A glutamate jutted from a helix of the target, a nucleotidyltransferase substrate binding protein from Pseudomonadota, and offered its negative charge to a nanobody.

The target sequence: MSLNFDPMARCIHTLEESLSHLDRCDSSEILHEVFRNAVIKGFELTLEISGKALRKSLQEYTGNPGAVNKLVFKDLFRHAARHEIMTIEEVERWFAYRDSRNDTAHDYGEQFATEVMGMIRTFVKDARHLHRVLEERHGASPKA

The starting nanobody: EVQLVESGGGLVQAGGSLRLSCVASGITISNRRMAWYRQPPGNERDWVATISDSGTMYADSVKGRFTVSRDNAKNTLYLQMNSLEPEDTATYYCWDRRTKIWGQGTLVTVSS

Residues were numbered sequentially along each chain, not by an antibody scheme. All structures and effects came from computation, not experiment.

That glutamate, E115, formed a salt bridge with binder R33 in CDR1 and a hydrogen bond with binder T50 in CDR2. Farther along CDR2, M57 lay against target R93, A96, Y97 and M119. Each mutant was made from, and compared with, the best design so far, called the incumbent.

The T50H/S54Y/A59Y/W95H mutant was dropped, being predicted to bind far worse. It replaced T50 and S54, which had hydrogen-bonded to target E115, K74 and D99, with bulky rings. Crowding was a plausible cause, but no reliable complex emerged, and no single substitution could be blamed.

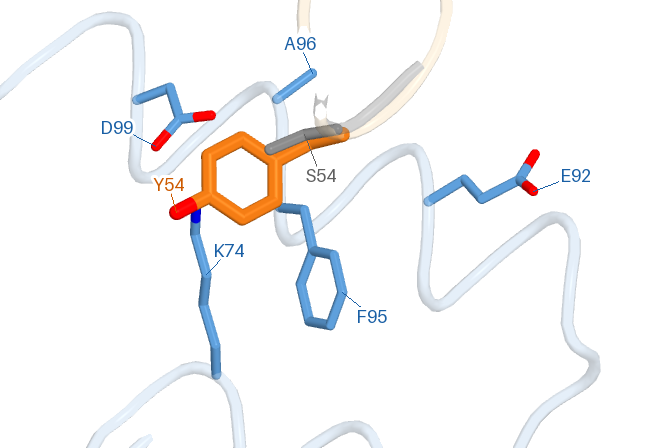
S54Y overlaid on the earlier pose near target K74, F95 and D99, with the old side chain gray, the new orange and target residues blue. Here and below, any dashes link polar atoms that lie close in one sampled model; some don't hold up in repeat predictions, and the text doesn't count them.

The R97T mutant's predicted grip was about as tight as before. In CDR3, arginine had hydrogen-bonded to the backbone of target D99, whereas threonine found no lasting partner. The bond therefore seemed dispensable here, though the incumbent kept R97.

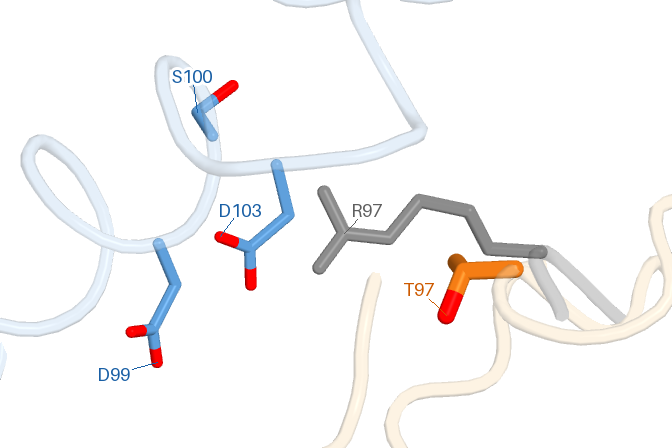
R97T beside target D99, S100 and D103.

Set against the incumbent, R33S was computed to bind about equally and was not retained. Serine gave up the salt bridge to target E115, and binder T50 lost its bond there too. However, binder Y37 and R97 gained a hydrogen bond and a salt bridge to E115, respectively, which may have compensated.

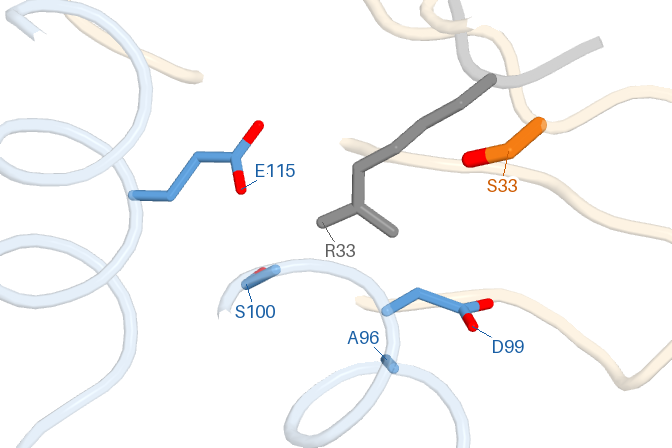
R33S beside target D99, S100 and E115.

When M57L was introduced, predicted binding improved greatly, and this mutant became the incumbent. Leucine still rested on target A96, Y97 and M119 but left R93, while binder S54 lost its bond to target K74. The contacts alone did not explain the gain; perhaps the less flexible leucine fitted this largely nonpolar patch more readily.

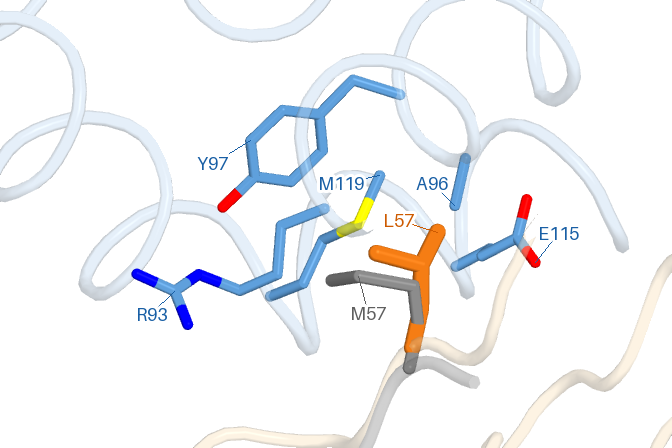
M57L among target R93, A96, Y97 and M119.

The R98G mutant was a keeper, predicted to bind better. Neither residue at this CDR3 position made steady contact, so the effect was probably indirect, perhaps through loop flexibility. Elsewhere, binder L57 reached target R93, and binder S54 lost its bond to target D99.

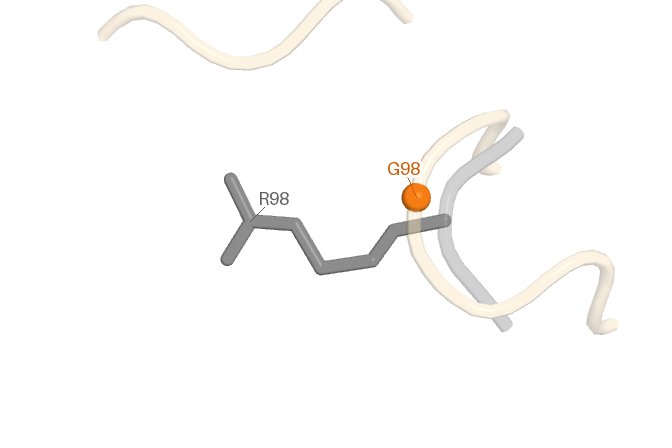
R98G, with no target residue near enough to draw.

The modelled grip of R33K/S52I/D53R was looser than before, so the incumbent stood. Lysine preserved the salt bridge to target E115, isoleucine pressed against target A96 and D99, and D53R removed a negative charge near D99. These changes looked favorable, but binder L57 parted from target R93, and binder R97 exchanged the backbone of target D99 for that of D103, possibly offsetting them.

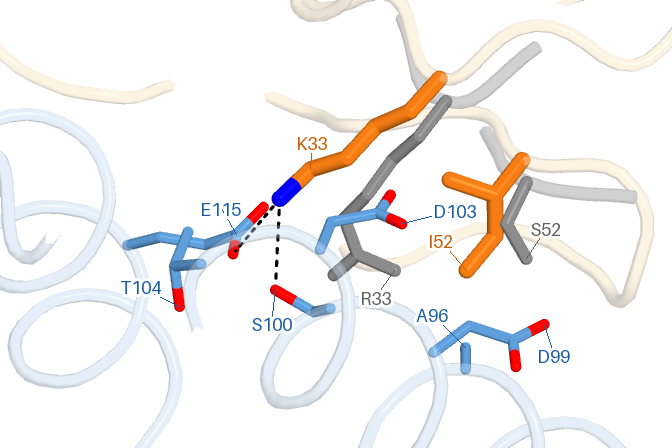
R33K and S52I near target A96, D99, S100 and E115.

Compared with the incumbent, R33L/S52T/T56R/K100N was predicted to bind tighter and replaced it. In a shifted pose, T52 hydrogen-bonded to target D99, which serine had only grazed, and the backbones of binder D53 and S54 joined in. R56 formed a salt bridge with target E92. L33 traded the salt bridge to target E115 for packing, and N100 lay against target Q111 where lysine had paired with target D107. Better pairing of CDR2 with the target's acids plausibly helped, although no substitution was tested alone.

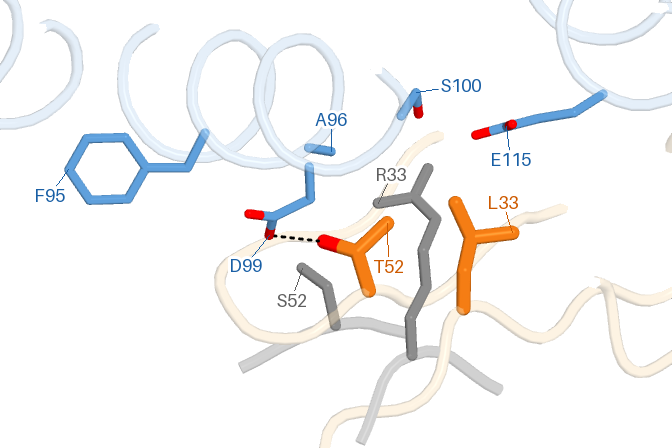
R33L and S52T near target A96, D99, S100 and E115.

When D53F/G55K/W95Y was introduced, predicted binding declined sharply. The nanobody adopted a different pose: F53 lay on the target patch around Y97 and M119 instead of bonding to D99, K55 met target G118, and Y95 met target T104 instead of Q111, T114 and E115. The new phenyl ring may have competed for the patch that binder L57 had covered.

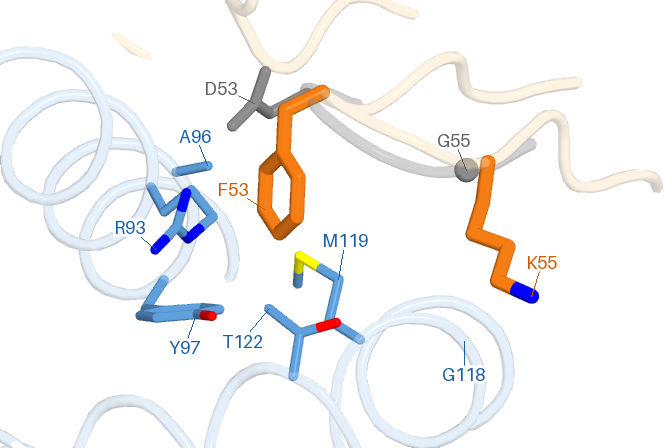
D53F and G55K near target Y97, G118 and M119, with the old binder overlaid on the new pose.

The G55L/L57Y/W95Y/G98A mutant was discarded, with far worse predicted binding and no dependable pose. Binder G55 had skimmed target E92, A96 and D99, and L57 had covered the adjoining patch. Larger side chains might not have fitted there, but the CDR3 substitutions could also have contributed.

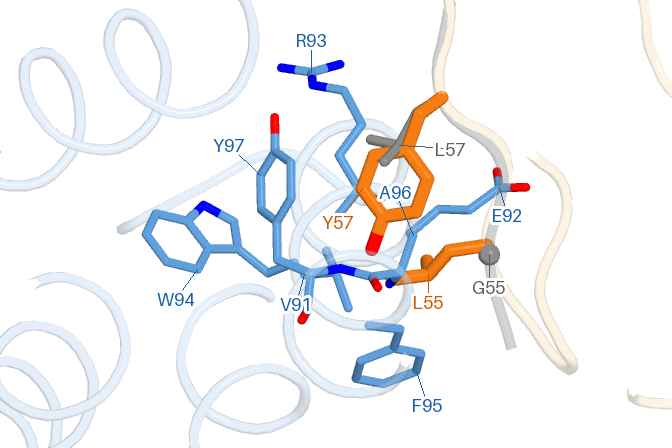
L57Y and G55L overlaid on the earlier pose near target E92, R93, A96 and Y97.

The N31G mutant's expected grip was essentially no tighter or looser, and N31 stayed. Neither residue at this CDR1 position held steadily to the target. Binder D53 lost both its backbone bond to target D99 and its unfavorable proximity to that charge, changes that may have cancelled.

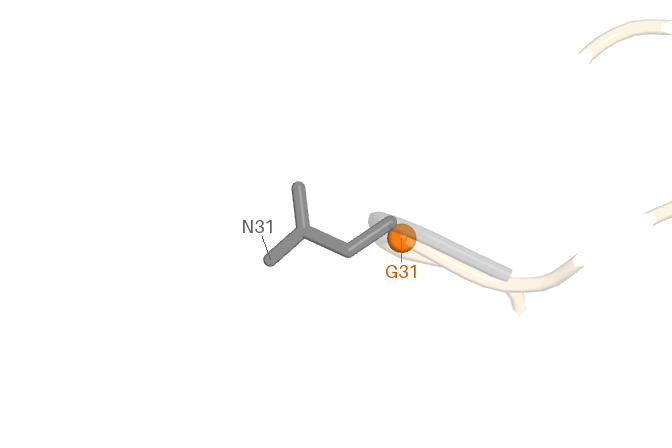
N31G, with no target residue within drawing range.

Against the incumbent, G55P was computed to bind far more weakly. Glycine had lain lightly against the target helix bearing A96, whereas the proline mutant could not be placed with confidence. Proline restricts backbone angles and lacks an amide hydrogen, so it probably distorted the stretch of CDR2 that held target D99.

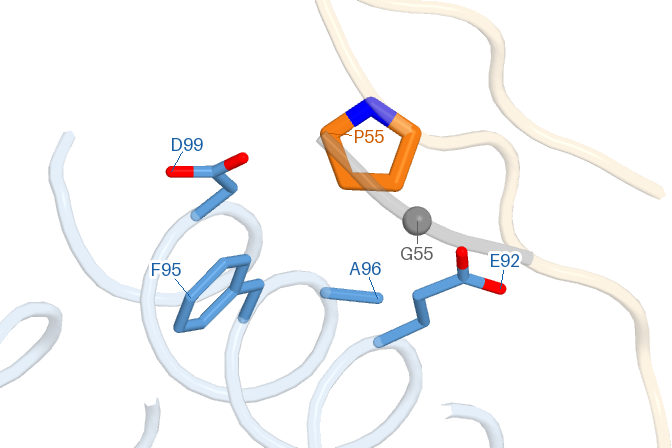
G55P beside target E92, F95, A96 and D99.

When L33N/L57V/Y58S was introduced, predicted binding improved, and all three substitutions were carried forward. Where leucine had only packed, N33 hydrogen-bonded to target E115 and the backbone of D99, as suited an amide among polar groups. V57 kept leucine's partners and added target T122, which S58, like tyrosine, merely brushed. Binder R56 also gained a backbone bond to target E92, suggesting that CDR2 had settled closer. The individual contributions remained unresolved.

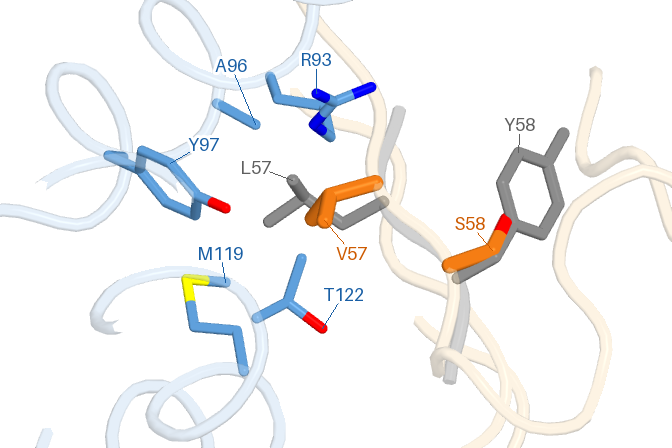
L57V and Y58S near target A96, Y97, M119 and T122.

The T50K/V57I/R97N/N100I mutant was dropped, as it was expected to bind far worse. I57 kept most of valine's contacts, and K50 gained a salt bridge to target E115. However, binder R97 had by then come to pair with E115 and lie along target Q111 and F112, and asparagine did neither. Binder N33 also lost E115, and I100 left Q111. The new bridge apparently could not replace this network.

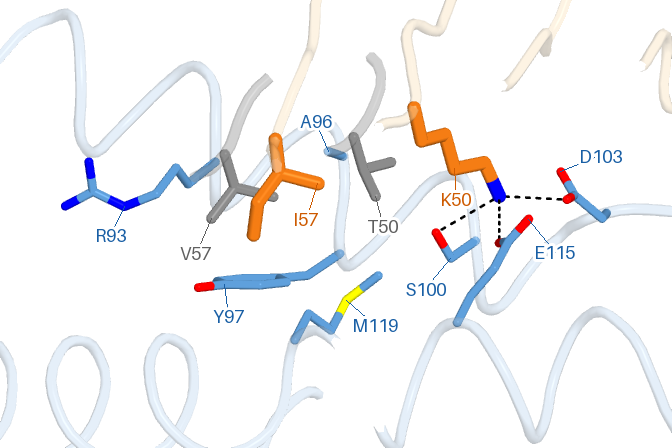
V57I and T50K near target Y97, S100, E115 and M119.

The predicted grip of N33Q/D53P/G55P/S58D was far looser than before, with no trustworthy pose. The substitutions altered N33 and D53, both previously bonded to target D99. G55P had already been damaging alone and might have sufficed.

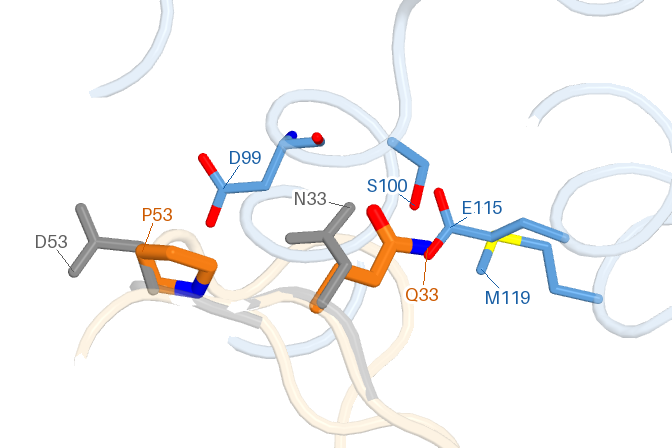
N33Q and D53P overlaid on the earlier pose near target D99, S100 and E115.

Next to the incumbent, S58T was modelled to bind about the same, and serine remained. Both small hydroxyl side chains only grazed target T122, consistent with a peripheral role, although binder V57 lost contact with target A96 and Y97.

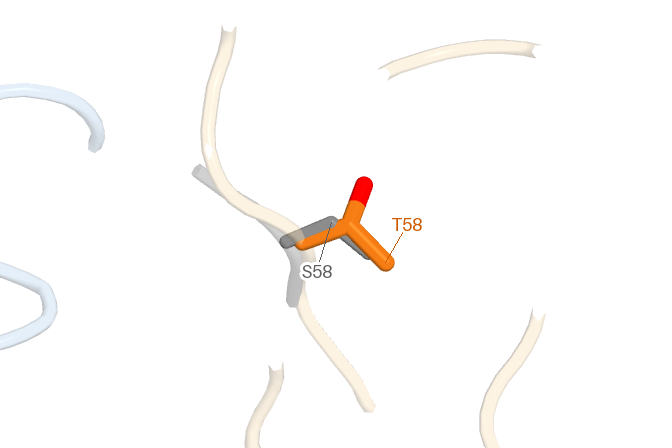
S58T, with no target residue close enough to show.

When T50S/G55D/S58Y/R97M was introduced, predicted binding fell steeply, and no pose was convincing. Methionine could not reproduce the salt bridge from binder R97 to target E115, and aspartate would have put a negative charge near target E92 and D99. Either might have hurt, but neither was isolated.

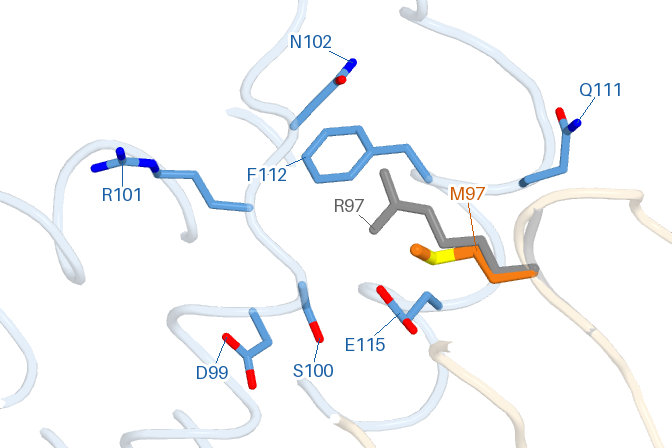
R97M overlaid on the earlier pose near target S100, Q111, F112 and E115.

The G55I/V57I/N100M mutant was set aside, predicted to bind far worse. As the pose shifted, I55 pressed on target E92 and R93, I57 scarcely reached the patch valine had covered, and M100 met target H106 instead of Q111. Binder N33 lost its bonds to target D99 and E115. Bulk at position 55 may have levered the loop away.

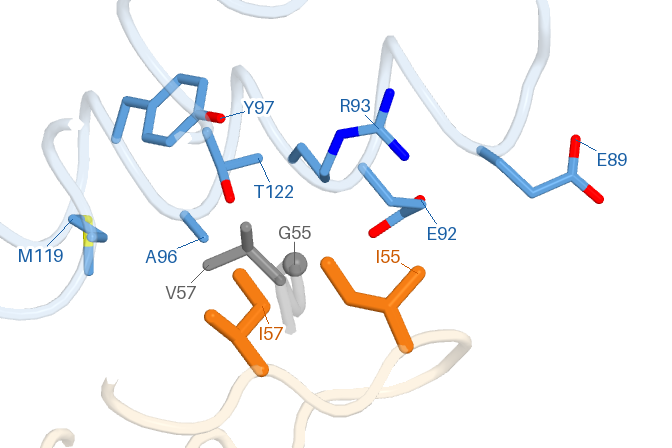
V57I and G55I near target E92, R93, A96 and M119.

The best design overall was thus the incumbent produced by L33N/L57V/Y58S. It differed from the start by R33N/S52T/T56R/M57V/Y58S/R98G/K100N and was predicted to bind far better, through a confidently modelled interface.

Its sequence: EVQLVESGGGLVQAGGSLRLSCVASGITISNRNMAWYRQPPGNERDWVATITDSGRVSADSVKGRFTVSRDNAKNTLYLQMNSLEPEDTATYYCWDRGTNIWGQGTLVTVSS

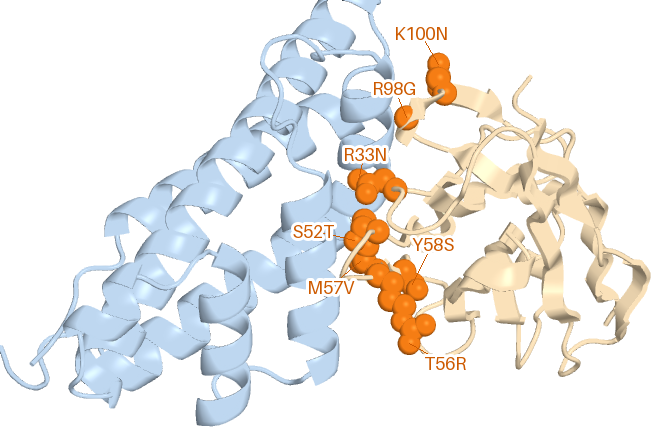
The final complex, with the target pale blue, the binder pale orange and side chains that differ from the start as orange spheres.

For this target, the predictions favored a compact aliphatic residue, leucine or valine, at binder position 57, over target A96, Y97 and M119; isoleucine appeared only in combinations that fared poorly. They also favored partners for the target's acids: small hydroxyl residues at 52 and 54 and the CDR2 backbone around D99, arginine at 56 for E92, and an amide at 33 with arginine at 97 for E115, although these preferences rested mostly on combined substitutions. Binder W47 and W95 supplied aromatic packing along the target helix from Q111 to M119. The predictions disfavored replacing binder G55, since every such mutant fared far worse, though only proline was tested alone. More tentatively, they argued against large side chains at binder positions 50, 53 and 54.